Client: My target is a putative monooxygenase from Alphaproteobacteria: MLNSLFIFAEITPKPEHYKDAQQAIIGILERTRAEAGCLVFDLFQSPDQDTLYLYEKWTDQNALDQHHAQPYTAAVFKSYQTWLAKPPRILPMNSVT

The starting minibinder is: SLDDDEPGGPSLADLKEMYAEIMEYRKDGGDPASFKEWMRIYKIQLRQYEERIAEKLAKLKKQ

Structure prediction before any mutation:
Amino acid sequence: MLNSLFIFAEITPKPEHYKDAQQAIIGILERTRAEAGCLVFDLFQSPDQDTLYLYEKWTDQNALDQHHAQPYTAAVFKSYQTWLAKPPRILPMNSVT
Amino acid sequence: SLDDDEPGGPSLADLKEMYAEIMEYRKDGGDPASFKEWMRIYKIQLRQYEERIAEKLAKLKKQ
């Protein structure tokens, strides 16, 4: 039986690049949410505005893989090599309920 | 060069930098689960790169 995939991502920009990192995700929100297998793609930030978070839900692994193959996703990852203090932490999650 | 004509994807140099960053993340005590996901992402983008190169070579052979 196929189950949805849930992803939590923690993005830690260098302080001088926080707005750059934030805007890069905002710039792909519409296209990402339009991908056939994208069920949730929501951007959050910490209250002190030094960390970005993504909550994602995908229909299956193939949908997530297709998202990671998109040129606009790859462009964000390339920019993040310069803008982030460390690579994004990407954690798959399962529902407890 | 084949590598320079790559609309819509990372170059080979970009992929080498990505791999090096993933390995450094792991060596610096990075989360094993996140390392596994980054390796999956890397392999996907490497395969896409290889497919783009194969398409360019096929076009050259049709001449």

How does it sit?

Consultant: Every structure and binding outcome here is a computed prediction, not a measurement. The binder's second helix lays W38, I41 and I44 across target I90, F77, H68 and A69, while its first helix meets target Q81 and P87. Binder D14, D31 and R40 form salt bridges with target K78, R89 and D65, respectively. Each step makes swaps in the template, meaning the best binder so far.

Client: Do E21→F, A33→G and S34→F damage predicted binding?

Consultant: They do, badly. F21 adds contact with target P87, but F34 loses serine's hydrogen bond to the target's I90 backbone, and binder D31 loses its salt bridge. Glycine may also destabilize the helix.

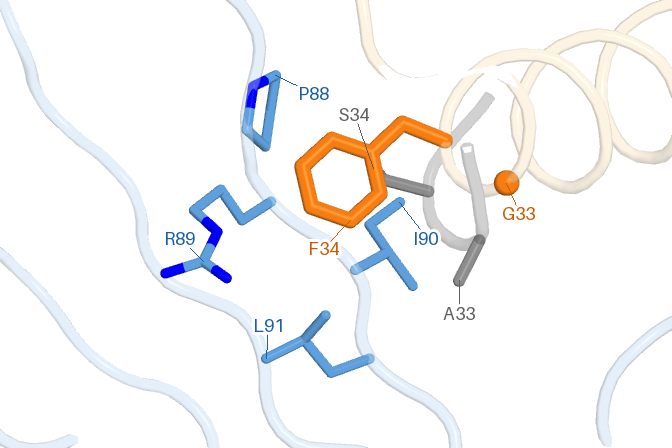
S34→F and A33→G near target R89, I90 and L91, with old side chains gray, new ones orange and target residues blue. Throughout, dashed lines are the polar contacts of just the one model drawn; the text goes by what most predictions agree on, which may be fewer bonds.

Client: Are E21→N, D31→Y and I41→R together predicted to be beneficial, detrimental or neutral?

Consultant: Strongly detrimental, with no reliable placement of the binder. Arginine may fit poorly where isoleucine met target H68 and F77, and tyrosine cannot form a salt bridge with target R89.

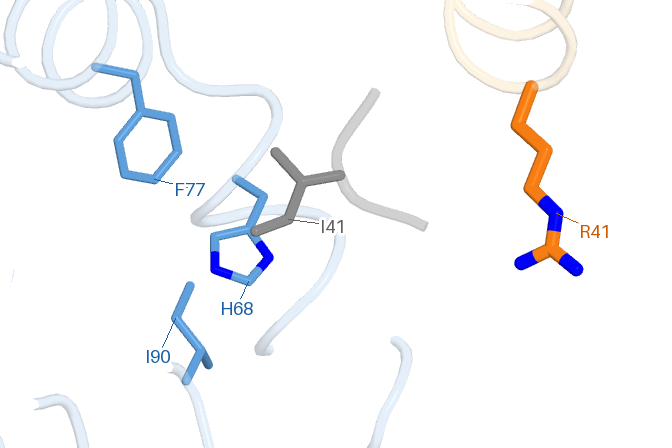
I41→R overlaid on the template's pose, near target H68, F77 and I90.

Client: Does Q45→M tighten or loosen the modelled complex?

Consultant: It loosens it. Methionine still touches target A74 but lacks the amide that hydrogen-bonds to the target's H68 backbone, a likely cause. Binder D31's salt bridge also goes.

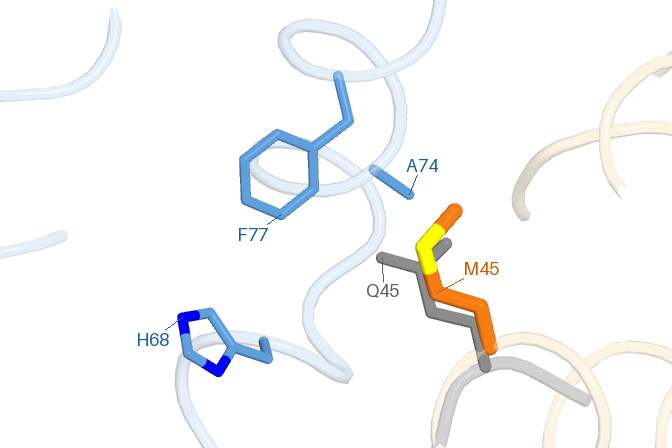
Q45→M beside target H68, A74 and F77.

Client: True or false: E21→Q weakens predicted binding.

Consultant: False, predicted binding strengthens, and this becomes the template. Glutamine stays against target Q81 and adds a hydrogen bond to its backbone. An amide can donate where glutamate cannot, which apparently outweighs losing binder D31's salt bridge.

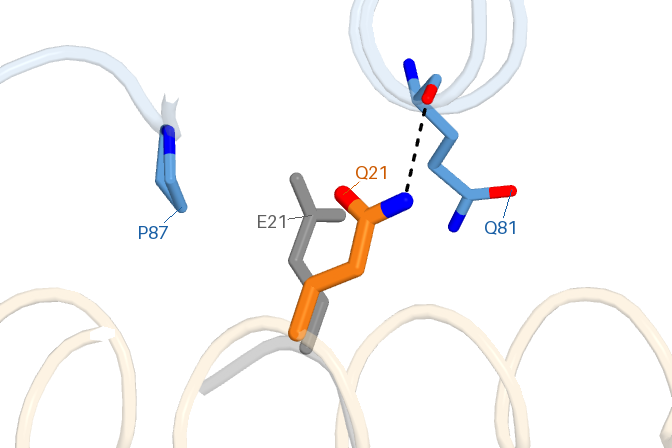
E21→Q beside target Q81 and P87.

Client: Is the variant with D14→P, E17→A and R40→D predicted to bind more strongly?

Consultant: No, far more weakly in the model. The salt bridges to target K78 and D65 vanish, A17 only grazes target Q81, and binder W38 loses its hydrogen bond to target P88.

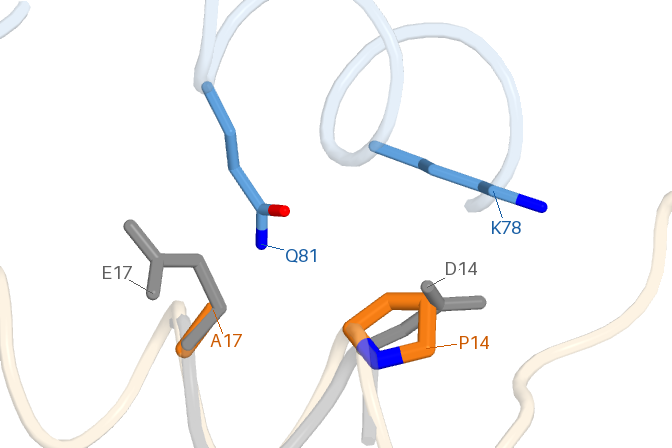
D14→P and E17→A beside target K78 and Q81.

Client: Up, down or flat: predicted binding after G9→L and E37→M?

Consultant: Up, and both join the template. L9 gives the binder's loop a contact with target P71. M37 keeps target I90 and P92 and adds L64, a nonpolar patch that plausibly prefers methionine to a carboxylate. Either swap could be responsible.

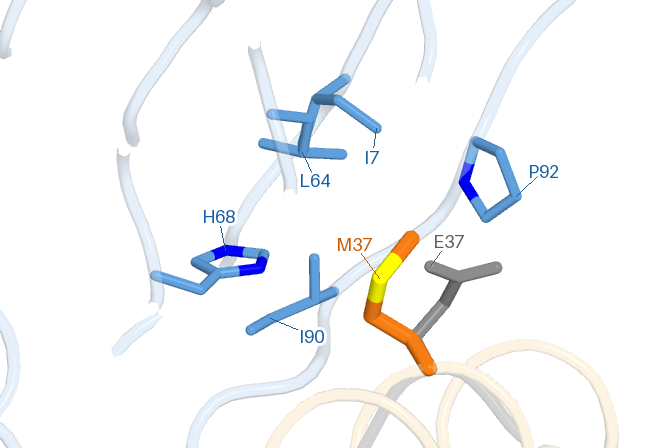
E37→M among target L64, I90 and P92.

Client: Assess whether R40→E and I41→L damage predicted binding.

Consultant: They do; it suffers greatly. L41 retains contact with target H68 and F77, whereas E40 loses target Q61 and D65. I suspect charge repulsion from D65, though leucine's different shape could contribute.

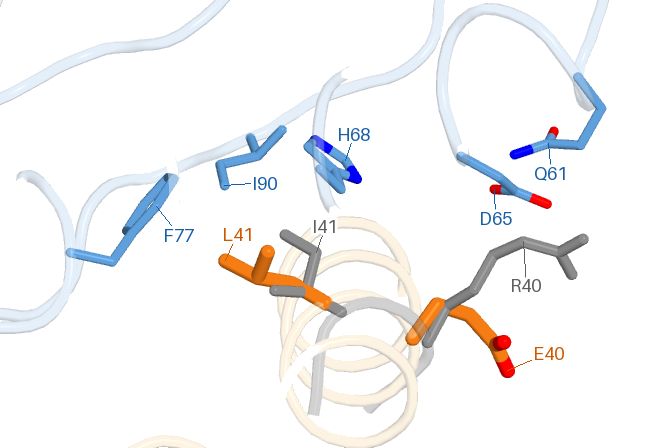
R40→E and I41→L near target Q61, D65, H68 and F77.

Client: Choose a label for M37→Q with Q45→V: beneficial, detrimental or neutral.

Consultant: Highly detrimental, the model predicts. Polar Q37 gives up target L64. V45 touches target F77, but its side chain cannot hydrogen-bond to the target's H68 backbone.

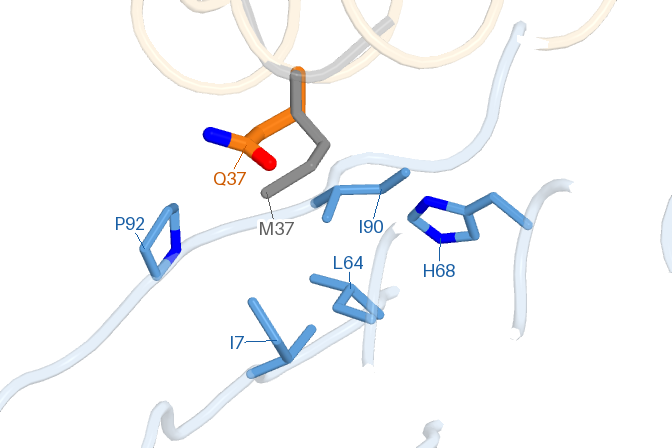
M37→Q among target L64, I90 and P92.

Client: In the model, do Q21→E and W38→E tighten or loosen the complex?

Consultant: They loosen it. Hydrogen bonds to the target backbone at Q81 and P88 disappear. Charged E38 hardly reaches target F77 and I90, nonpolar surface that tryptophan covered.

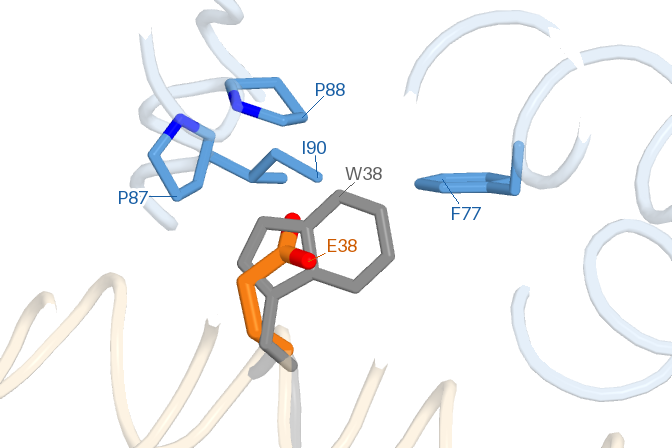
W38→E near target F77, P88 and I90.

Client: True or false: Y19→K, W38→M and Q48→E make a weaker predicted binder.

Consultant: False, it is predicted to be stronger, and all three enter the template. Flexible M38 still covers target F77, P88 and I90, and E48 stays against target A69, although both positions lose a hydrogen bond. Binder position 19 makes no lasting contact either way. New contacts elsewhere, including binder M18 with target F77, may help, but no single swap can take the credit.

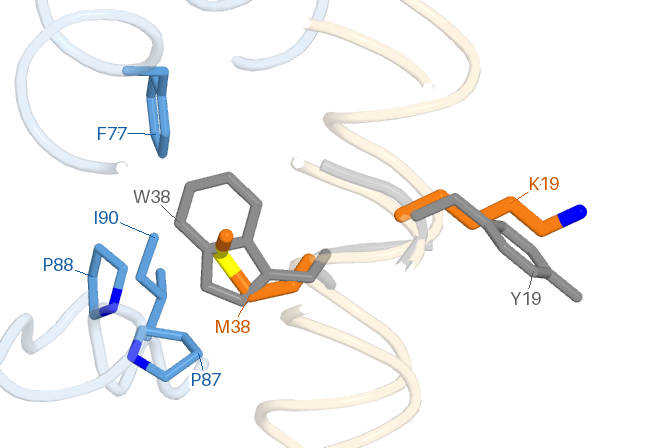
W38→M and Y19→K, shown with target F77, P88 and I90.

Client: Is the I44→K variant predicted to bind more strongly?

Consultant: No, the prediction is much weaker. Isoleucine rests on target D65, H68 and A69, while lysine holds none of them, despite D65's opposite charge. The spot seems to need compact nonpolar packing.

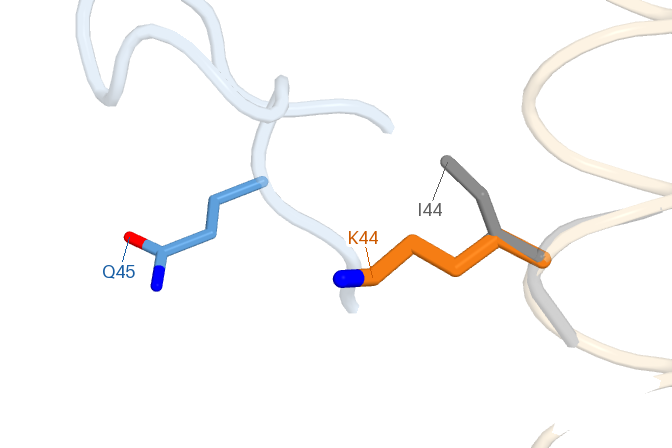
I44→K near target Q45, with the old binder overlaid on the new pose.

Client: Up, down or flat: computed binding after Q21→F, M38→P and I44→K?

Consultant: Far down, with no dependable structure to read contacts from. K44 already hurts alone, F21 lacks the amide that bonded to target Q81, and proline probably disrupts the second helix.

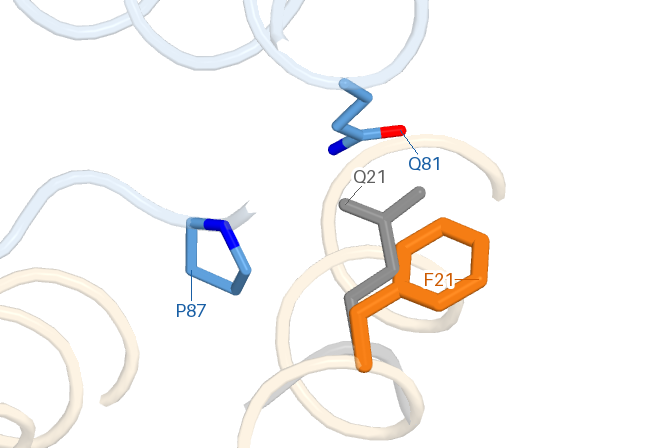
Q21→F overlaid on the template's pose, near target Q81 and P87.

Client: Do D4→E and Q21→M damage predicted binding?

Consultant: They do, severely. The binder sits differently, with M21 against target F6 and M93 instead of Q81. Binder position 4 has no stable contact before or after, so losing the amide is the likelier cause.

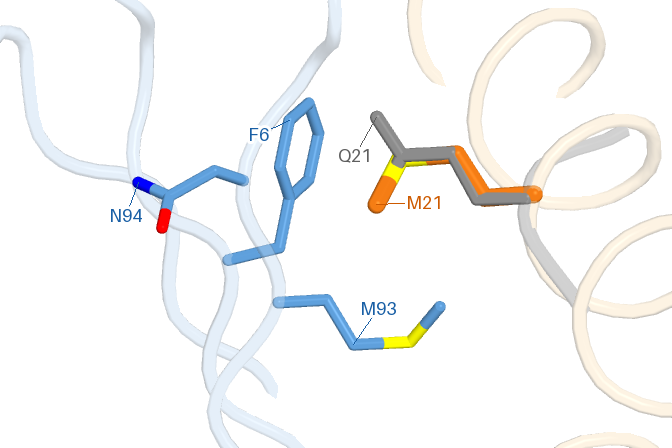
Q21→M near target F6 and M93, with the old binder overlaid on the new pose.

Client: Beneficial, detrimental or neutral: M18→E, Q21→N and R40→L?

Consultant: Detrimental in the model. E18 trades target F77 for a hydrogen bond to Q81, the shorter N21 loses target Q81, and L40 cannot pair with target D65. Binder M38 also loses its packing.

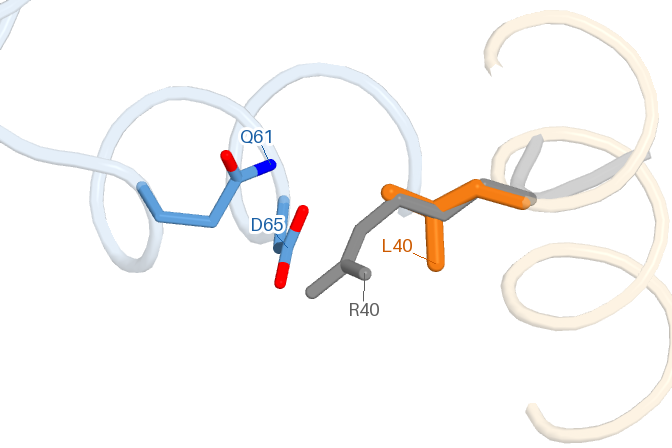
R40→L beside target Q61 and D65.

Client: Do D14→K, E17→D and E48→K tighten or loosen the modelled complex?

Consultant: They loosen it greatly, leaving its arrangement uncertain. K14 replaces the acidic partner of target K78 with a like charge. That may matter more than changing E17, which brushed target Q81, or E48, which touched target A69.

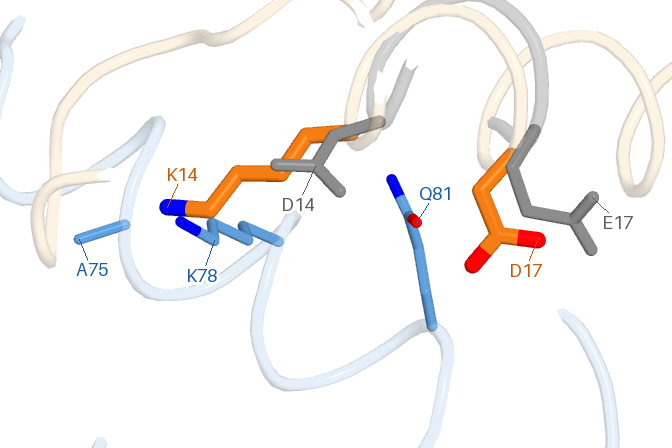
D14→K and E17→D overlaid on the template's pose, near target K78 and Q81.

Client: True or false: D31→Y, I41→S and I44→L weaken predicted binding.

Consultant: True, by a wide margin, and no convincing complex emerges. Y31 removes the charge facing target R89, small polar S41 probably leaves target F77 poorly covered, and L44 reshapes the side chain facing target A69.

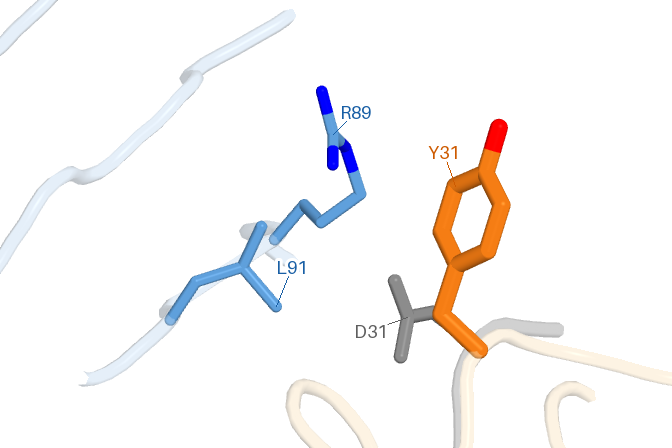
D31→Y overlaid on the template's pose, near target R89 and L91.

Client: Are L9→W, Y25→V and I44→R predicted to strengthen binding?

Consultant: No, predicted binding is far weaker, and the binder's position is unresolved. Tryptophan may crowd target P71, valine may fall short of target P87, and arginine puts charge where lysine fared badly.

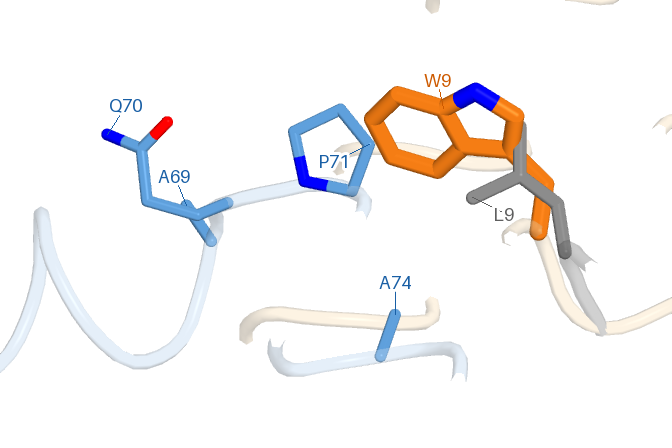
L9→W overlaid on the template's pose, near target P71 and A74.

Client: Which design comes out best?

Consultant: The template carrying G9→L, Y19→K, E21→Q, E37→M, W38→M and Q48→E: SLDDDEPGLPSLADLKEMKAQIMEYRKDGGDPASFKMMMRIYKIQLREYEERIAEKLAKLKKQ

It is predicted to bind far better than the start, with a confidently modelled interface.

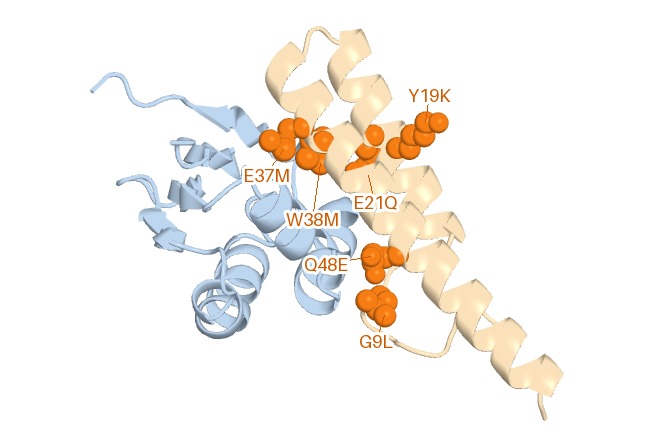
The final complex, with the target pale blue, the binder pale orange and side chains changed from the start as orange spheres.

Client: What does this target want from a binder?

Consultant: The predictions favor a nonpolar face on the second helix: M37 against target L64, I90 and P92, M38 and I41 against target F77, and I44 against target H68 and A69. Binder L9 extends the packing to target P71.

Around that face, they favor glutamines at binder 21 and 45, hydrogen-bonded to the target backbone at Q81 and H68. They also favor complementary charges, with binder D14 facing target K78 and binder R40 facing target D65. Single swaps support binder Q21, I44 and Q45 directly; the rest is inferred from combined swaps.

The predictions argue against charge in the nonpolar face, reversing those two salt-bridging charges, putting proline in the helices, or trading either glutamine for a hydrophobic side chain.